# Side-chain replacements in a minibinder against ZapA

The target is cell division protein ZapA from a Rhodospirillales bacterium.

Target sequence: MAQVTVTINDRDYEIACDDGQENHLIKLSQFVDKRLRELTDVIGQVGDARLLVMASLLLADELSEVYTELDSAQNQQPTSSKSTSNFGLNSDDLDLFTSRIEKIVENLQQSKRKFS

Starting binder sequence: SIKEAFIEVFFIINEAFPDPDDDAMVRTFMQLIEEDDENEHAVKVFLKMMIKRRLKRMEKSDSPAMQRLIRAVKRFLEVIEELDQ

In silico complex, binder last:
């Protein structure tokens, strides 16, 4: 087991890793740090935790695009467990969630009419 | 109340389809917004993105009940888009 120190947003973090993973973690930390600096340039300093959450959002969005492009190029689904009724919910439970969302939409539409 | 609507819709979806990969990010983000009310734009951007990600996963299902839920979420996003413009 090895330990590396990475610097993100001018803070040092010691991370435990398997032997041989040190360079990989350093490259990842540099990538994250670059994203954080790009955010700071746009929105200013908002605190380390907020910056990390927003950088995580950007990385998740990029990853989602990569998965979409990969799925389209290969024309296959990695798993069959996504978005099915096999999540332990029956259709009655799904319909309850649908009704709750429909009520929220109706409330928003009432607010839209008041503002337009 | 657009912020509140995003939060409410996302938690409804999260109750229906818990996703451990997303849950850690959401919990961290919710802790951050509890400390600062001035993050309204960041909250809307974050939750809109998370809802769209969940919608993409939901669209792969053929279940009639799921399709009804998908339509409600899509309608929510359409109404919000009109309000944000």
């Amino acid at each position: 087991m090895a330990q590396v120190t990475v610097t993100i947003n001018d803070r040092d973090y010691e991370i435990a890793c398997d032997d041989g993973q040190e360079n990989h973690l350093i490259k990842l930390s540099q990538f994250v740090d670059k994203r954080l600096r790009e955010l700071t340039d746009v929105i200013g300093q908002v605190g380390d935790a907020r910056l990390l959450v927003m950088a995580s959002l950007l990385l998740a969005d990029e990853l989602s695009e990569v998965y979409t492009e990969l799925d389209s190029a290969q024309n296959q689904q990695p798993t069959s467990s996504k978005s099915t009724s096999n999540f332990g919910l029956n259709s009655d439970d799904l319909d309850l969630f649908t009704s709750r969302i429909e009520k929220i939409v109706e409330n928003l539409q009432q607010s839209k009419r008041k503002f337009s | 109340s657009i912020k509140e609507a995003f939060i409410e819709v996302f938690f409804i979806i999260n109750e229906a389809f818990p996703d451990p990969d997303d849950d850690a990010m959401v919990r961290t983000f919710m802790q951050l917004i509890e400390e600062d009310d001035e993050n309204e734009h960041a909250v809307k951007v974050f939750l809109k993105m998370m809802i769209k990600r969940r919608l993409k996963r939901m669209e792969k299902s053929d279940s009639p009940a799921m399709q009804r839920l998908i339509r409600a979420v899509k309608r929510f996003l359409e109404v919000i888009e009109e309000l944000d413009q």

All structures and binding outcomes described here are computed, not measured.

## Contacts along the binder's helices

Under the binder replacements A5P, D36S and F46N, predicted affinity holds steady, and the starting design remains the running best. Proline takes over alanine's contact with target L108. Serine gives up the loop's salt bridge to target R50, while asparagine, in helix 3, lies against target M54 where phenylalanine met L57. Binder A42 gains a contact with target I43, so losses and gains may offset each other.

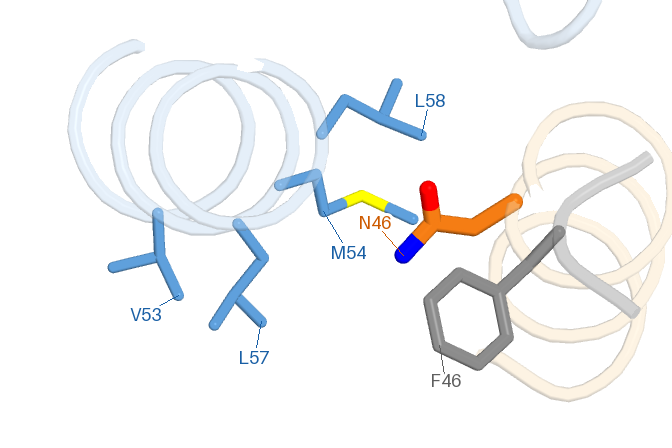
F46N near target V53, M54, L57 and L58, with the old side chain gray, the new one orange and target residues blue. Only one of the repeated predictions is pictured each time, with dashes for its possible hydrogen bonds; the discussion ignores those that don't recur across predictions.

Swapped into the running best, V9R, E35L and L69Q impair predicted binding, and the variant cannot be placed reliably on the target. Binder V9 originally rests on target I104 and binder L69 on target F97 and T98, whereas binder E35 only grazes target R50. Putting charged or polar groups into these largely hydrophobic contacts is a plausible cause, although no replacement is isolated.

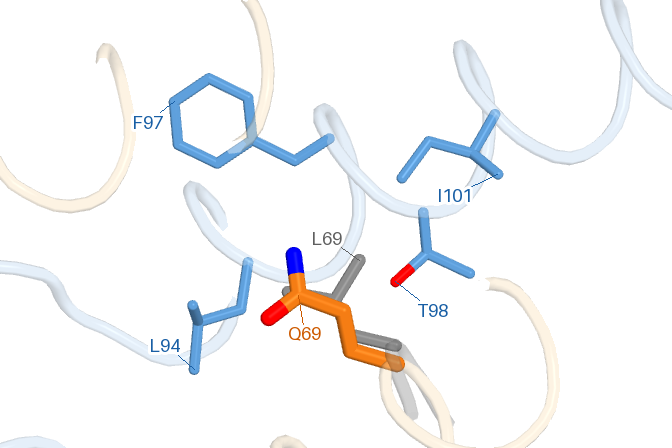
L69Q laid onto the earlier design's pose, with target L94, F97, T98 and I101.

According to the prediction, the variant with E15Q, M49S and S61Y binds about as well as the running best. Glutamine in helix 1 stays against target F97 and exchanges the salt bridge with target R100 for a hydrogen bond, suggesting that a neutral polar partner can serve this arginine. Binder positions 49 and 61 are marginal to the interface both before and after.

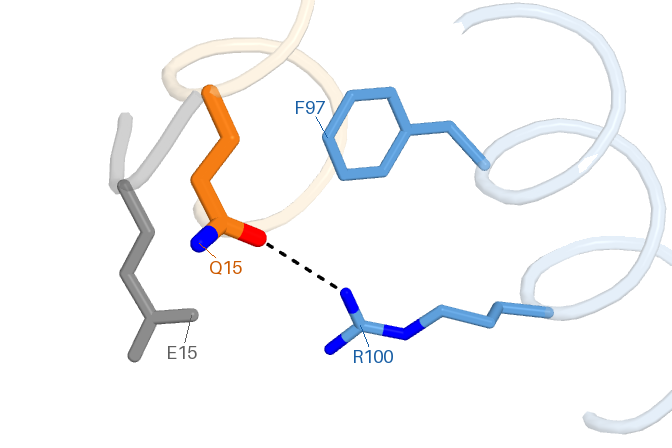
E15Q with target F97 and R100.

## The surroundings of target R50

Following D36A, A42Q and R57L, modelled binding is essentially unaltered. The salt bridge to target R50 disappears again, but glutamine reaches target I43 and hydrogen-bonds to its backbone, where binder A42 only brushed target M54. Leucine meets target E65 from a previously unengaged position in helix 3. These additions may compensate for the lost charge pair.

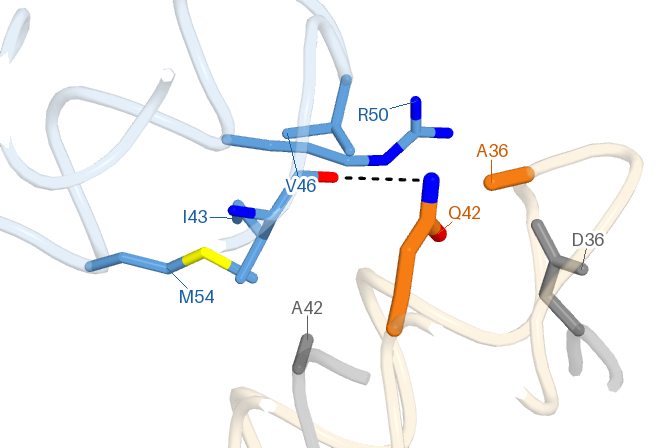
A42Q and D36A with target I43, V46, R50 and M54.

For E35Q alone, the computed verdict is neutral. The glutamate in helix 2 makes only glancing contact with target R50, and the glutamine has no consistent partner. The modelled pose shifts, which may mean that the binder's placement is not yet firmly defined.

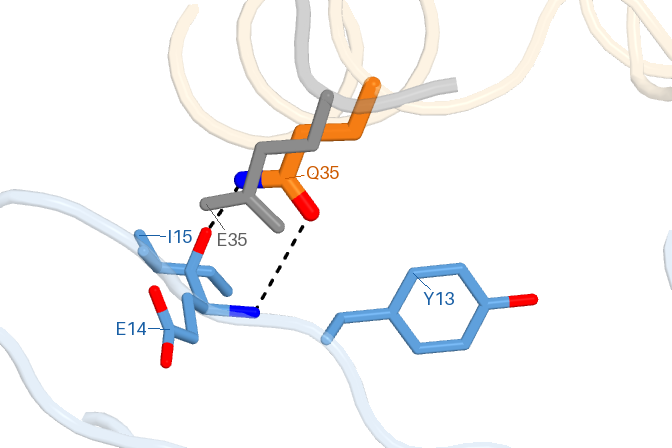
E35Q, with the old binder laid onto the new pose, near target Y13, E14 and I15.

Under A5Q, R53A and E82D, expected affinity stays about level. Glutamine keeps the contact with target L108, and the shorter aspartate in helix 4 still forms the salt bridge to target K112. Binder R53 has no stable contact to lose in this design, and its alanine substitute merely skirts target D61.

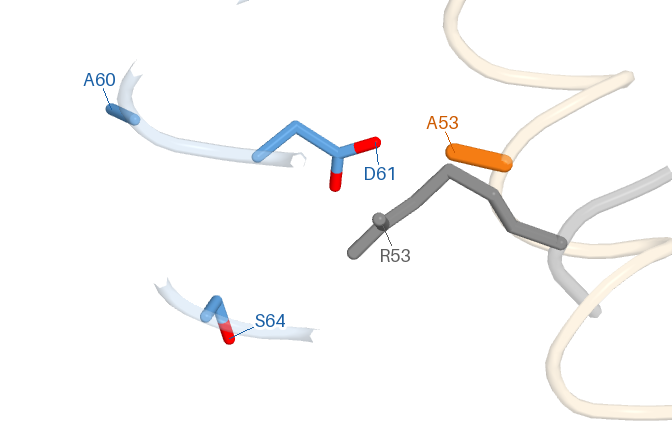
R53A with target A60, D61 and S64.

Introduced together, F17L, A42E and R57Q do not appreciably alter predicted binding. Leucine loses the contacts that the loop phenylalanine made with target F87 and L94. Glutamate at binder position 42 settles against target R50 without a salt bridge, and position 57 remains unengaged. No net advantage emerges, and the starting design is still the running best.

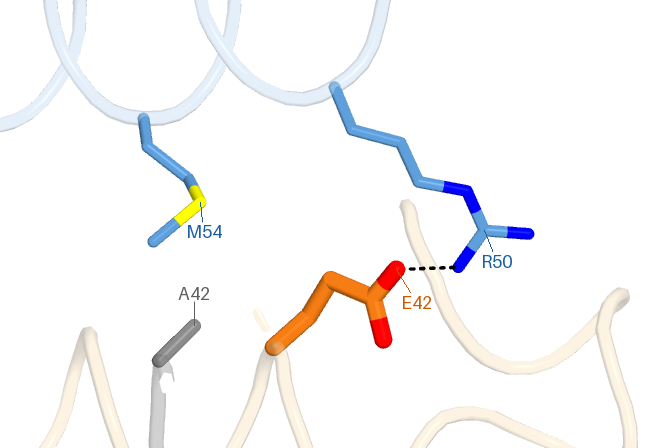
A42E with target R50 and M54.

The N39H variant is predicted to bind far better and becomes the running best. In the loop before helix 3, asparagine only grazed target R50, whereas histidine lies against target V46. Helix 3 also engages further: binder A42 meets target I43, binder F46 meets target L39, and binder M50 meets target L57. The broader imidazole ring probably anchors the loop and helps seat the adjacent helix on this hydrophobic surface. Here the gain belongs to a single replacement.

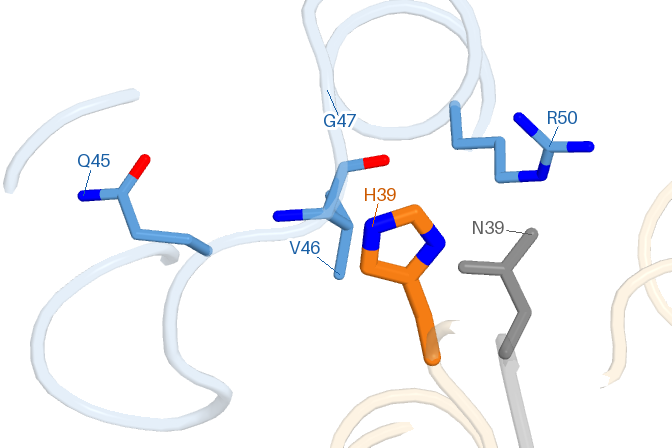
N39H with target Q45, V46, G47 and R50.

## Helix contacts and connecting loops

Following A5P, M25E and L69V, modelled binding is enhanced, and all three are carried forward. Proline preserves the contact with target L108. Glutamate in helix 2 touches target S56 as well as methionine's partner, target L57, presumably through its aliphatic stem. Valine in helix 4 trades side-chain contact with target F97 and T98 for L94, while the backbone hydrogen bond to T98 persists. Binder D19 also gains a hydrogen bond to target S64. The credit cannot be divided, but valine, unlike the earlier glutamine, keeps position 69 hydrophobic.

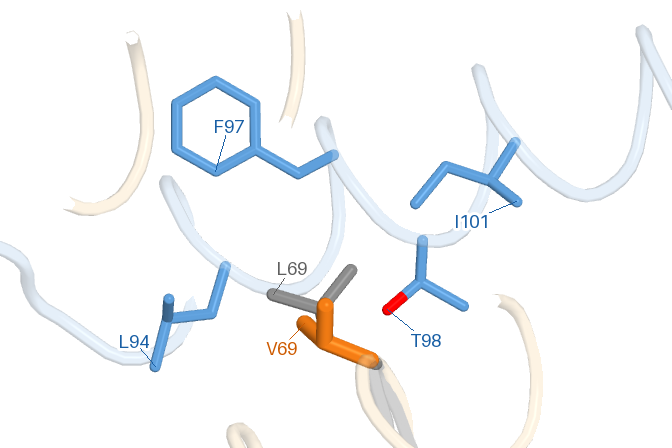
L69V with target L94, F97, T98 and I101.

For A42E, D62G and S63D, the computed verdict is stabilizing, and this variant becomes the running best. Glutamate extends alanine's contact with target I43 to G44 and V46. Nearby, binder H39 hydrogen-bonds to the backbone of target Q45, and binder E38 forms a salt bridge with target R50, although binder A65 leaves target S91 and L94. Neither new loop residue, G62 or D63, holds a target contact. A42E appeared earlier in a neutral variant, so any benefit from it may depend on H39 or on the other changes.

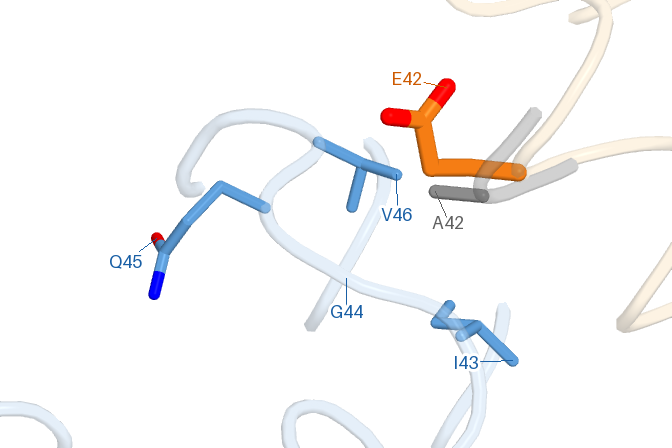
A42E with target I43, G44, Q45 and V46.

Under K3P, predicted affinity goes down. Neither lysine nor proline engages the target from the start of helix 1, so local contacts do not explain the result. Elsewhere, binder E38 loses its salt bridge to target R50 and binder V69 loses its hold on target L94 and T98, while binder R68 gains target T98 and E102. The effect is presumably indirect, and it is no general rule against proline, which the running best carries at position 5.

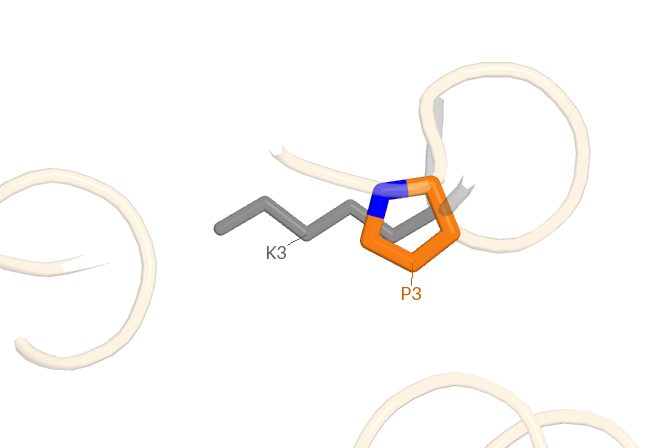
K3P, with no target residue close enough to be drawn.

## The fourth helix and the target's C-terminal helix

Swapped into the running best, I80M leaves predicted binding much the same. The longer, flexible methionine rests on target L108, which isoleucine scarcely reaches. Binder R68 gains contacts with target T98 and S99, but the backbone hydrogen bond between binder V69 and target T98 is lost. Extra hydrophobic contact here brings no evident net benefit, and the replacement is not kept.

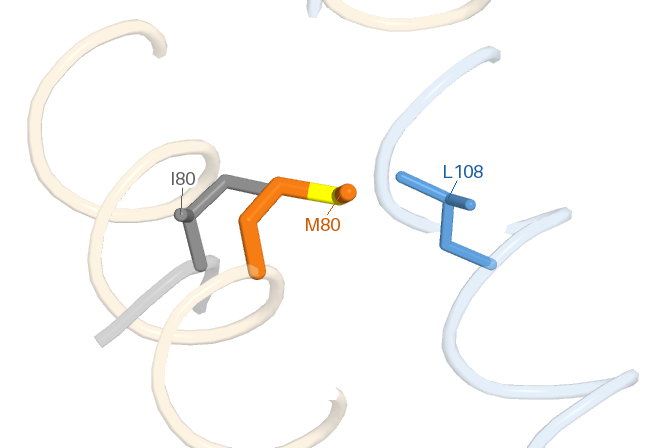
I80M with target L108.

According to the prediction, the V79T variant binds about as well as the running best, which stays in place. Valine lies against target V105 and Q109, whereas the similarly shaped threonine hydrogen-bonds to Q109. On this partly polar surface, a hydroxyl bond appears to be a fair exchange for nonpolar contact.

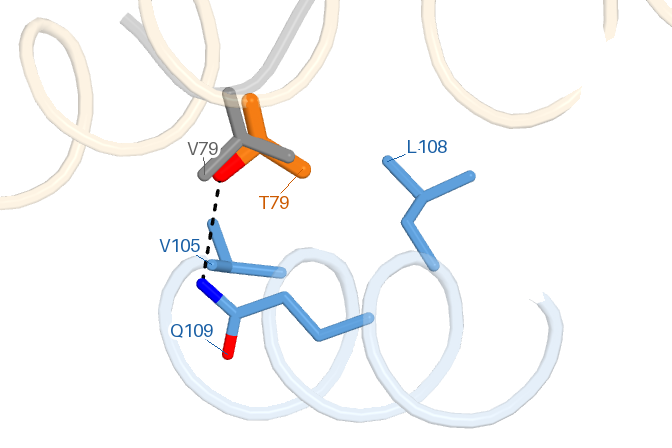
V79T with target V105, L108 and Q109.

Following E15A, D21I and V79T, modelled binding is reduced. Alanine still touches target F97 but cannot pair with target R100. Isoleucine replaces a loosely engaged loop aspartate and meets target A60, while binder D19, D22 and F10 lose their respective contacts with target S64, A60 and L57. Threonine now lies against target L108. Since V79T alone is neutral, suspicion falls on the lost polar partner for R100, the disturbed loop, or both.

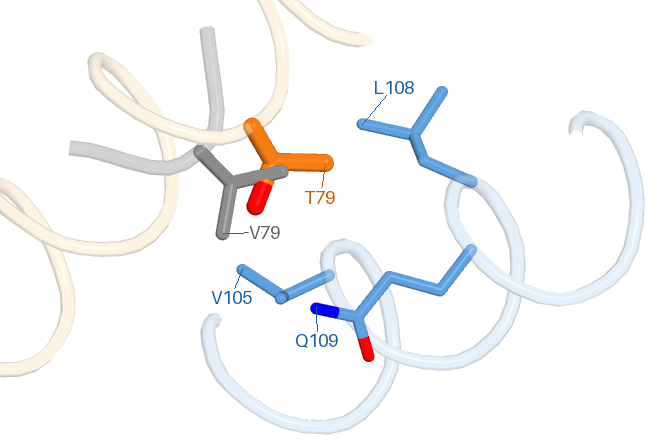
V79T with target V105, L108 and Q109.

## The second and third helices and the loop between them

For F29V, L32M and R57L, the computed verdict is strongly destabilizing, and no dependable pose emerges. In the running best, binder F29 covers target V53, M54 and L57, and binder L32 meets target R50 and V53. Valine probably cannot fill the space left by the aromatic ring. Binder R57, unengaged when first replaced, now forms a salt bridge with target D61 that leucine cannot supply. The individual contributions remain unresolved.

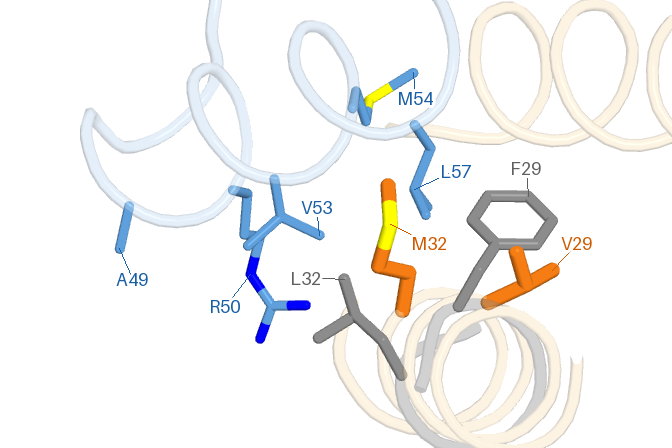
L32M and F29V with target A49, R50, V53, M54 and L57.

Under D36A alone, predicted affinity falls sharply. The salt bridge to target R50 gives way to a faint touch, and binder F10 and D22 lose contact with target L57 and A60, despite new contacts along helix 2. Both alanine and serine were tolerated here in combinations made from the starting design. The aspartate's importance thus seems to depend on context, perhaps growing once binder H39 and E38 also gather around R50.

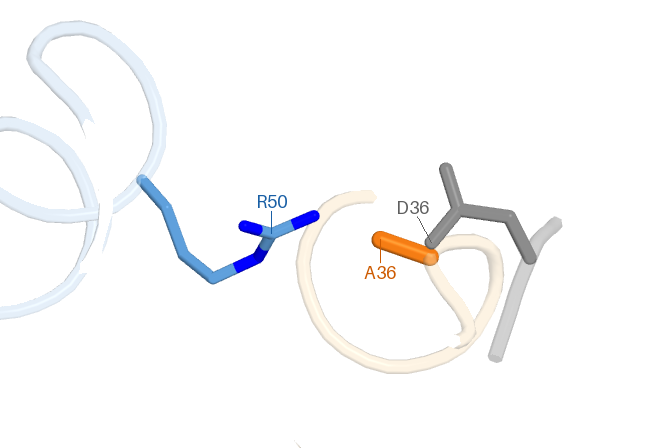
D36A with target R50.

Placed in the running best, E42D, E82L and L83M severely impair predicted binding and leave the pose uncertain. Aspartate may be too short to span target I43, G44 and V46 as glutamate does. Leucine at binder position 82 removes the charge partner of target K112, which the earlier E82D preserved, and methionine alters the side chain that lay against target L108 and K112. Any of these may contribute.

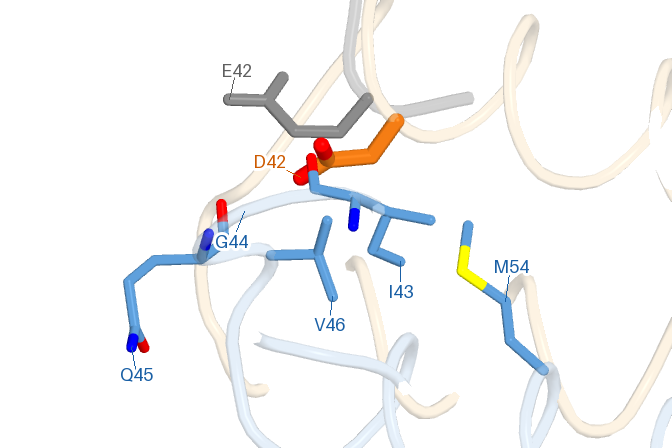
E42D laid onto the earlier design's pose, with target I43, G44, Q45, V46 and M54.

## What the target wants from a binder

The best design overall carries A5P, M25E, N39H, A42E, D62G, S63D and L69V. It is predicted to bind far better than the starting design, with a confidently modelled interface.

Final binder sequence: SIKEPFIEVFFIINEAFPDPDDDAEVRTFMQLIEEDDEHEHEVKVFLKMMIKRRLKRMEKSGDPAMQRVIRAVKRFLEVIEELDQ

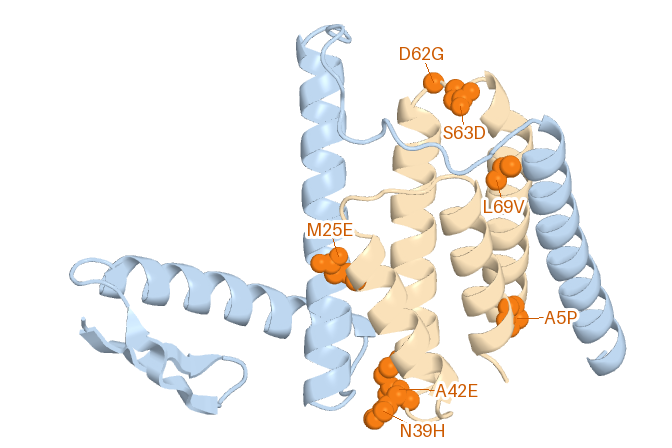
The whole final complex, with the target pale blue, the binder pale orange and side chains that differ from the start as orange spheres.

The predictions favor a binder that covers two hydrophobic surfaces. Target V53, M54, L57 and L58 are met by large nonpolar side chains, notably binder F29, L32, F46 and M50. The target stretch from L94 to L108 is met by binder V9, I12, V69, F76 and L83. This reading rests on modelled contacts and combined replacements, as none of these positions is changed alone.

The clearest preferences lie around target residues 43 to 50. Histidine at binder position 39 is favored for covering target V46 and bonding to the neighbouring backbone. In that setting, aspartate at position 36 is strongly preferred to alanine opposite target R50, and the long glutamate at position 42 appears to suit the adjacent target loop. Complementary charges complete the interface: binder R53, R54 and R57 face target D61, binder E15 faces target R100, and binder E82 faces target K112. Binder positions 5, 79 and 80 appear more permissive.

The predictions disfavor proline at binder position 3 and, more tentatively, polar side chains at 9 and 69, shorter ones at 29 and 42, and nonpolar ones at 15, 21 and 82. They also caution against assuming that a replacement tolerated in an early design stays harmless once the interface has changed around it.